An arginine near the end of the target chain marks this site, alongside a largely hydrophobic strand. The target is a putative glycosyl transferase from Gammaproteobacteria, possibly one domain of it, and the binder is a 65-residue minibinder.

Target: MSALLQRQKRAQALPTPFVSVVCPTYNRREFLPYLLYIWQYQDYPADKRELIILDDSPASNADLIAMMSDPSQPNVRYIHSPERLVLGQKRNMLNELATGEYIICFDDDGLLRAE

Starting binder: GYEVEYDPENQILIMRVYEPDENGRYEYQGEIIVYEKKGRIFINPYGSVYESDIVEAIREFLELR

Predicted complex (target, then binder):
């Protein structure tokens, strides 16, 4: 399961840090359901995390995000840029939007594996 | 397993993740780059890594910075 969960439990006498997960994506519509699925089932307090997606695909995927959003996970933000951006620009924009003490950037071709 | 490289001049940690192949030779799977900027810690995983690798990379970074 999650080594992160074990650290959280050990730190219950201490604040749980706010974690931002940021994801730059381009023309990977099929990746988005996977991302939202793993996000939904994370075992970290929902009020202590946020997911921010910056998508510079030619067409917006906001319809897919809306269809697949879980109302119990309110801290999901989707941002469509009609301009194609270089990856560094996308990361800088995401990092500025993120409010977390820890910021984890997942590219849309990355693979997070469970233990 | 994994290997940790820490650049103390720039305060950047790189954790490189390896797994044994069919012949027992370690094969690179991915890496995790950790650094601090303006009081926030940034974690950039690349390739195929475990969630526990991310936690360990953060732990190593906090110990070494």
């Amino acid at each position: 399961m999650s080594a992160l969960l074990q650290r959280q439990k050990r730190a219950q006498a201490l604040p749980t840090p706010f974690v931002s997960v940021v994801c730059p994506t381009y023309n990977r519509r099929e990746f988005l359901p996977y991302l939202l699925y793993i996000w939904q089932y994370q075992d970290y307090p929902a009020d202590k995390r946020e997911l921010i997606i910056l998508d510079d695909s030619p067409a917006s995927n906001a319809d897919l995000i809306a269809m697949m959003s879980d109302p119990s996970q309110p801290n999901v933000r989707y941002i469509h840029s009609p301009e194609r951006l270089v990856l560094g620009q996308k990361r800088n924009m995401l990092n500025e939007l993120a409010t977390g003490e820890y910021i984890i950037c997942f590219d849309d071709d990355g693979l997070l594996r469970a233990e | 397993g994994y290997e940790v490289e820490y650049d103390p001049e720039n305060q950047i940690l790189i954790m490189r993740v390896y797994e044994p192949d069919e012949n027992g030779r370690y094969e690179y799977q991915g890496e995790i780059i950790v650094y601090e900027k303006k009081g926030r810690i940034f974690i950039n995983p690349y390739g195929s890594v475990y969630e526990s690798d991310i936690v360990e990379a953060i732990r190593e970074f906090l110990e070494l910075r």

Every structure and every effect on binding here is computed, not measured. Each mutant is built on the parent, the best design so far, and its edits carry forward only if it ranks higher.

## Mutant 1

Q: Binder I41 packs against target Y102, V49 pairs with the target backbone at L111 and R113, and E51 contacts target L112 and R113. How would you describe the impact of I41V, V49L and E51L on binding?

A: Positive, by prediction, and this becomes the parent. The pose shifts, V41 and L49 keep their predecessors' contacts, and L51 reaches target Q42 and Y44. Leucine probably suits that aromatic neighbourhood better than glutamate, though no edit is tested alone.

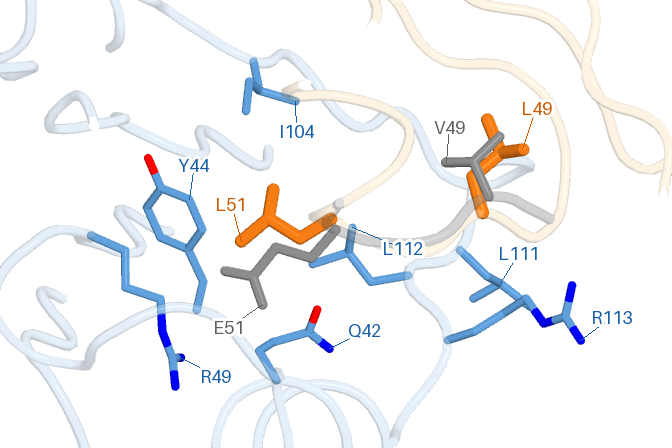
E51L and V49L near target Q42, Y44 and R113, with the old binder overlaid on the new pose (old side chains gray, new orange, target blue). These views use one predicted model apiece and draw its polar contacts as dashes; the text counts only contacts that most of the models share.

## Mutant 2

Q: Binder Y50 touches target R113 and E115, and L62 touches target Y102. With Y50K and L62E, would the complex be more or less stable?

A: More stable, as modelled, so both edits carry forward. In a shifted pose, E62 forms a salt bridge with target R10, hydrogen-bonds to target Y102 and touches target L14. These gains may outweigh placing K50 beside the like charge of target R113.

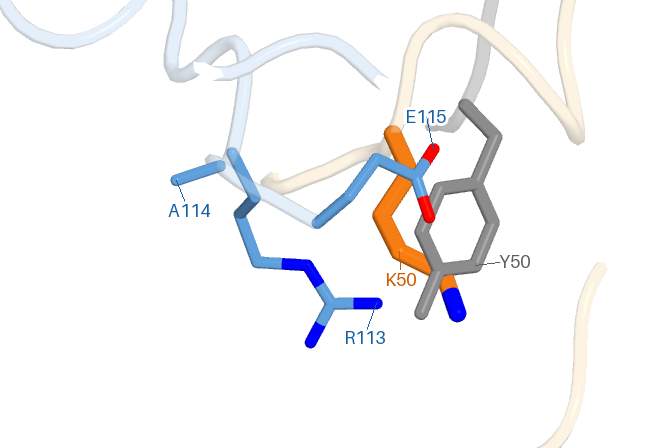
Y50K near target R113, A114 and E115.

## Mutant 3

Q: Binder Q29 grazes target R113, while P45 and I54 rest on target I104 and F106. Would the Q29Y, P45I, I54Y mutant bind less well than the parent?

A: Yes, less well, by prediction. Y29 lies against target R113 and Y54 reaches target L112, but neither I45 nor Y54 touches target F106. Uncovering that ring may be the cost.

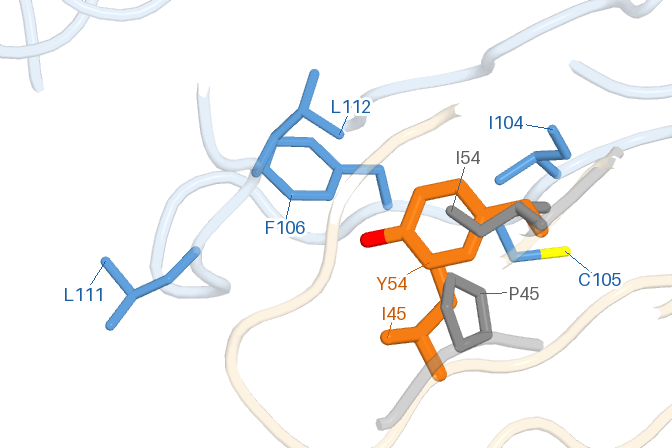
I54Y and P45I near target I104, F106 and L112.

## Mutant 4

Q: Binder K50 touches target R113 and E115, and V55 touches target P17 and Y44. Say we introduce K50Q and V55I. Gain, loss, or no real change?

A: No real change is predicted, so the parent stays. Q50 removes the like-charge pairing and I55 trades target P17 for V19, but binder E19 loses its salt bridge to target R113. The effects may cancel.

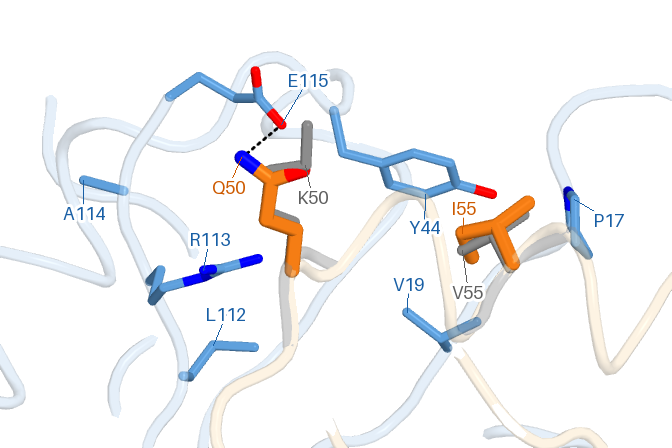
K50Q and V55I near target V19, Y44 and R113.

## Mutant 5

Q: Binder R40 hydrogen-bonds to the target backbone at N95, A98 and G100, as S48 does with target R113. Binder I43 rests on target Y102 and I104. What impact would R40S, I43F and S48W have?

A: Strongly negative, by prediction. No reliable pose emerges, so contacts cannot explain the result, although serine is probably too short to replace arginine's bonds.

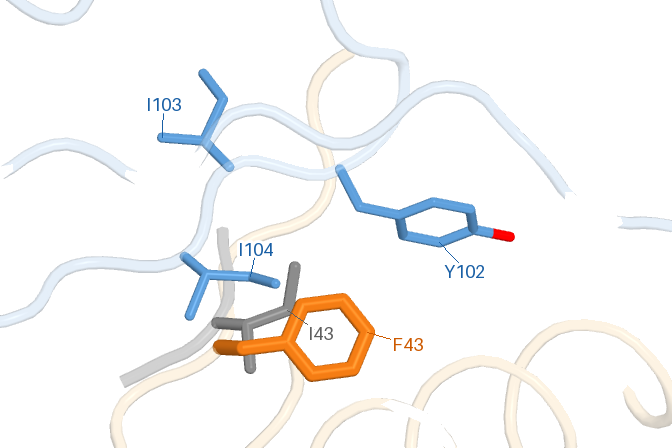
I43F near target Y102, I103 and I104.

## Mutant 6

Q: Binder I43 pairs with the target backbone at I103 and C105, and G47 brushes target L111. Would I43L and G47Y make the complex more or less stable?

A: Far less stable, as computed. The binder shifts, L43 touches only target F106, and Y47 finds no lasting partner. The loop may need glycine's flexibility, though this mutant cannot separate the edits.

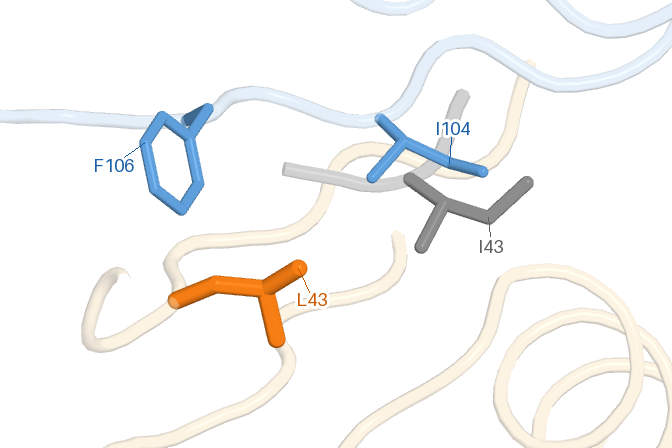
I43L near target I104 and F106, with the old binder overlaid.

## Mutant 7

Q: Binder V41 touches target Y102, P45 touches target I104 and F106, and L51 touches target Q42 and Y44. Would the V41G, P45L, L51Y mutant bind less well than the parent?

A: Yes, far less well in the model. L45 keeps both partners as the pose shifts, but G41 loses target Y102 and Y51 loses target Y44. Poorer packing on these tyrosines probably contributes.

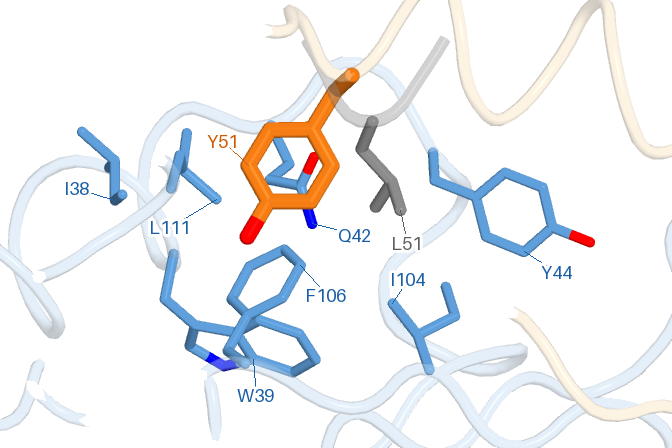
L51Y near target Q42 and Y44.

## Mutant 8

Q: Binder R40 and V41 hold the target strand around I103, and E63 has a backbone hydrogen bond with target R7. Say we make R40V, V41L and E63P. Gain, loss, or no real change?

A: A large predicted loss. V40 and P63 disengage, and L41 loses its backbone pairing as the binder moves. Removing arginine's bonds may loosen this end of the strand.

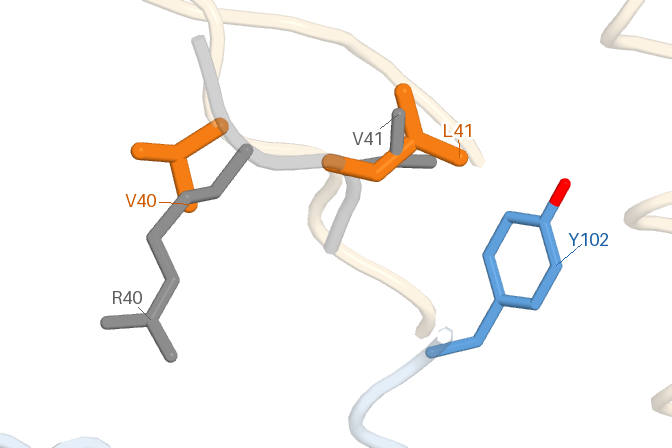
R40V and V41L near target Y102, with the old binder overlaid.

## Mutant 9

Q: Binder I43 lies on target Y102 and I104, while D53 has no steady partner. How would I43L and D53E affect binding?

A: Negligibly, by prediction, and the parent stays. L43 preserves packing and pairing, and E53 replaces binder E19 in bridging to target R113. Leucine appears tolerable, which points to G47Y as the trouble in mutant 6.

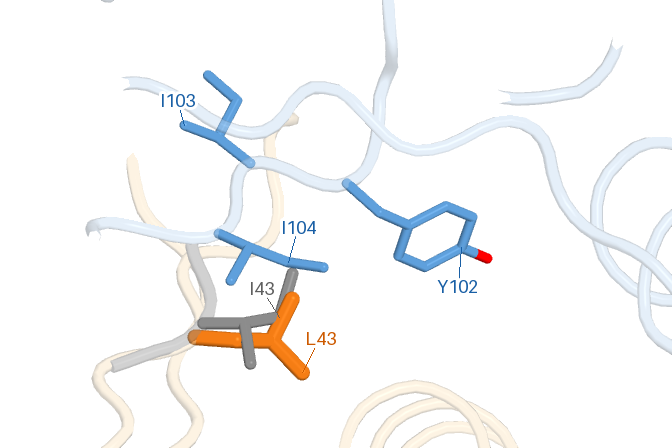
I43L near target Y102, I103 and I104.

## Mutant 10

Q: Binder E19 and K50 contact target R113, and E63 bonds to target R7. With E19V, K50A and E63Q, would the complex be more or less stable?

A: About equally stable, as modelled, so none is kept. Binder V19 and Q63 lose contact, while A50 still touches target E115. Binder D53 takes over the salt bridge to target R113, perhaps compensating.

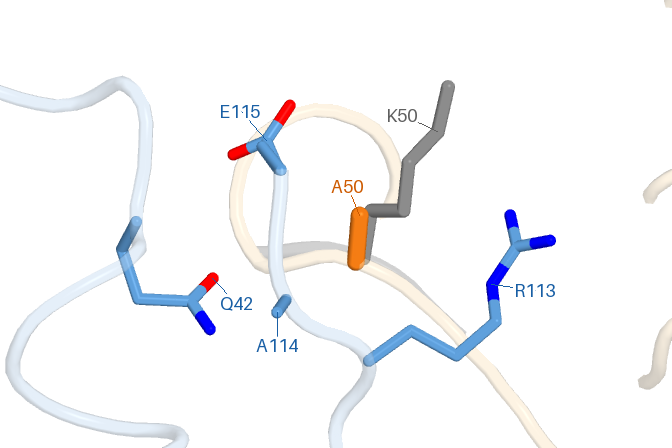
K50A near target R113 and E115.

## Mutant 11

Q: Binder I43 pairs with the target strand, and K50 and S52 both contact target E115. Would the I43M, K50Q, S52K mutant bind less well than the parent?

A: Yes, much weaker binding is expected. M43 keeps its contacts, but the pose shifts and Q50 and K52 detach. Since mutant 4 tolerates K50Q, suspicion falls on losing serine's hydrogen bonds or on methionine's shape.

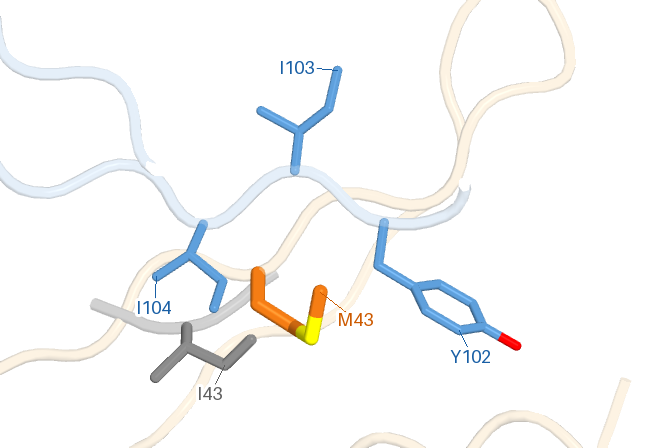
I43M near target Y102, I103 and I104.

## Mutant 12

Q: Binder V41 and E62 both touch target Y102, and E62 also bridges to target R10. Say we build V41Y and E62Q. Gain, loss, or no real change?

A: A large computed loss. In a shifted pose, Y41 loses its backbone bond to target E101, and Q62 only grazes target P15 and Y102. Crowding and the missing charge could both matter.

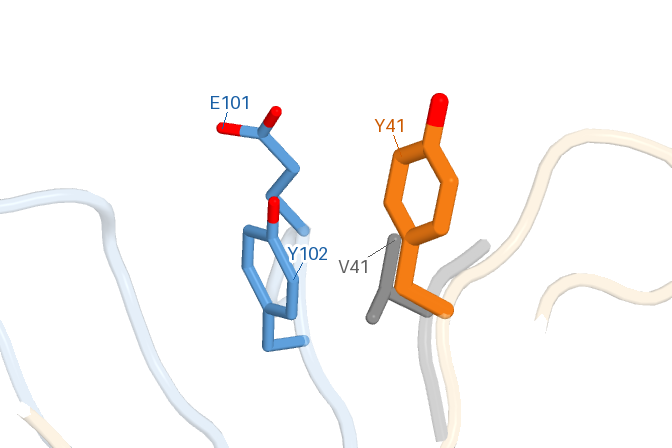
V41Y near target E101 and Y102, with the old binder overlaid.

## Mutant 13

Q: Binder F42 covers target N95 and I103, and L64 brushes target R7. How would you describe the impact of F42S and L64W?

A: Strongly negative, in the prediction. S42 hardly reaches target I103, W64 has no steady partner, and backbone bonds to target E101 and L111 disappear. The phenyl ring may brace the paired strands.

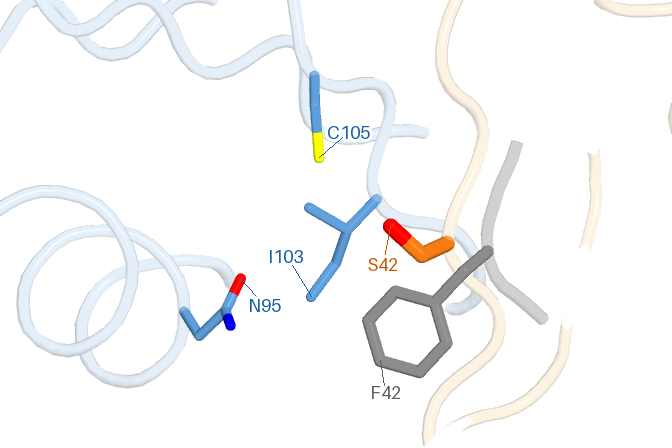
F42S near target N95, I103 and C105.

## Mutant 14

Q: Binder G47 grazes target L111, E62 bridges to target R10, and R65 skims target R7 and R10. Would G47V, E62F and R65D make the complex more or less stable?

A: Far less stable, by prediction. V47 and D65 hold no contact, and F62 merely brushes target Y102. The lost salt bridge and a stiffer loop are both plausible causes.

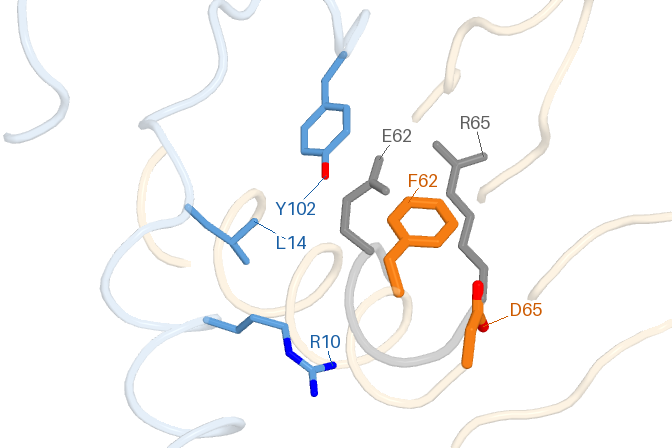
E62F and R65D near target R10, L14 and Y102.

## Mutant 15

Q: Binder Q29 and K50 neighbour target R113, and V55 rests on target P17 and Y44. Would the Q29E, K50W, V55L mutant bind less well than the parent?

A: Yes, less well, as computed. E29 and W50 lack steady partners, and L55 keeps only target Y44. Reduced packing against the target's tail may contribute.

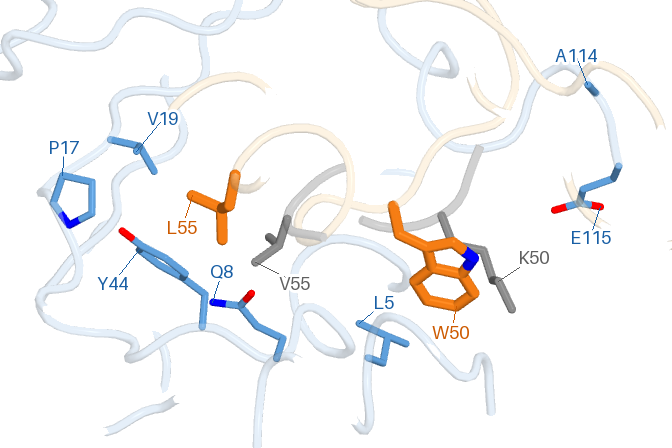
K50W and V55L near target P17, Y44 and E115.

## Mutant 16

Q: Binder F42 touches target N95 and I103, and S48 bonds to target R113. Say we introduce F42L and S48A. Gain, loss, or no real change?

A: A predicted loss. The pose shifts, neither new residue stays in contact, and binder L49 unpairs from target L111 and R113. Leucine may be a poor substitute for the broad ring.

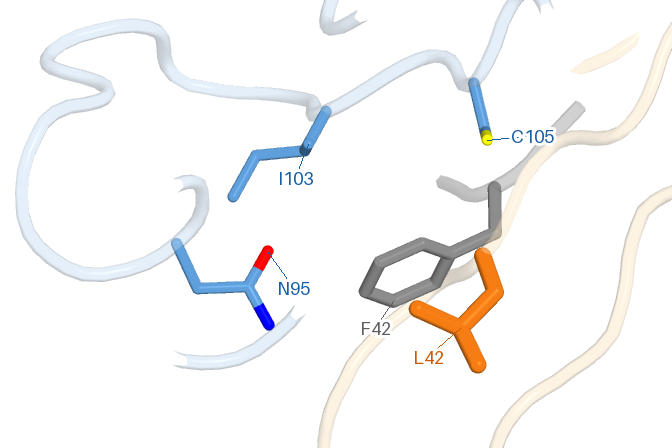
F42L near target N95, I103 and C105.

## Mutant 17

Q: Binder E19 and L49 bond to target R113, and L51 lies against target Q42 and Y44. What impact would E19G, L49F and L51R have?

A: Strongly negative, as modelled. The binder shifts and R51 forms a salt bridge with target D43, but leucine's packing is gone and F49 only skims the target's tail. The new bridge apparently cannot repay those losses.

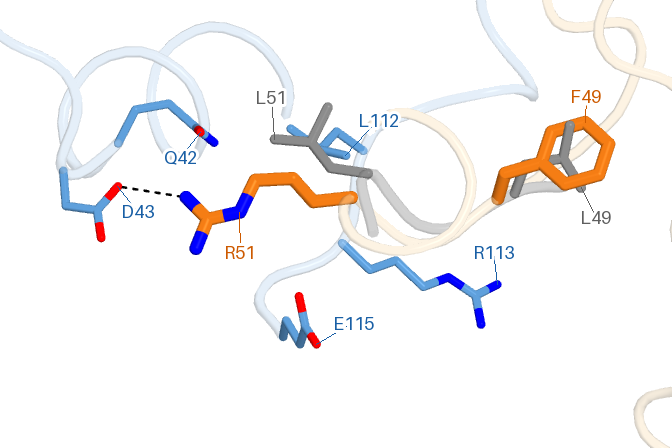
L51R and L49F near target Q42, D43 and R113, with the old binder overlaid.

## Mutant 18

Q: Binder F42 touches target N95 and I103, and E62 engages target R10, L14 and Y102. With F42L and E62P, would the complex be more or less stable?

A: Far less stable, by prediction. L42 keeps only target I103, and P62 loses all of glutamate's partners. Proline may also distort the binder helix.

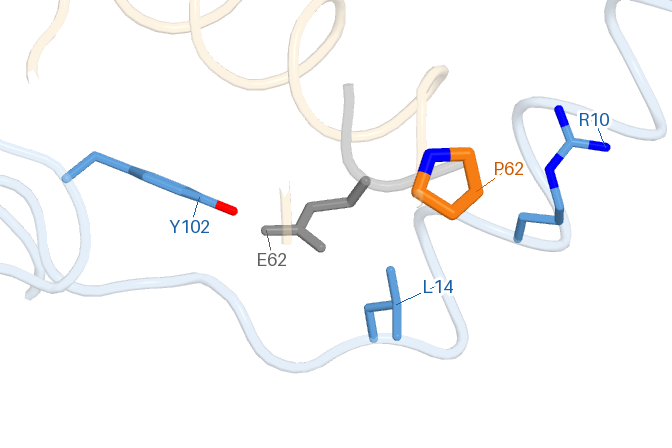
E62P near target R10, L14 and Y102.

## What the predictions favor

The best design is mutant 2, which carries I41V, V49L, Y50K, E51L and L62E. It has a confidently modelled interface and is predicted to bind far better than the start.

Final binder: GYEVEYDPENQILIMRVYEPDENGRYEYQGEIIVYEKKGRVFINPYGSLKLSDIVEAIREFEELR

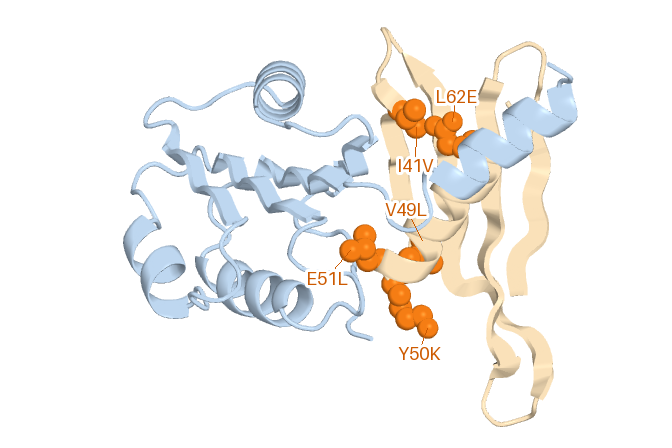
The final complex, with the target pale blue, the binder pale orange and side chains that differ from the start as orange spheres.

The predictions favor a binder strand paired with target E101 to C105. On the binder, that means arginine at 40 to reach the target backbone, a compact hydrophobic residue at 41, phenylalanine at 42, and isoleucine or leucine at 43. Binder P45 and I54 cover target I104 and F106, while binder L51 and V55 cover target Y44.

Around this core, they favor binder E62 facing target R10 and Y102, and binder G47, S48, L49 and S52 along the target's tail. Binder position 50 appears to accept lysine, glutamine or alanine, and the acid facing target R113 can come from binder position 19 or 53.

Designs fare worse when they shorten binder R40 or F42, enlarge G47, put tyrosine or arginine at 51, or replace E62. Each of those edits comes with others, so its individual cost remains an inference.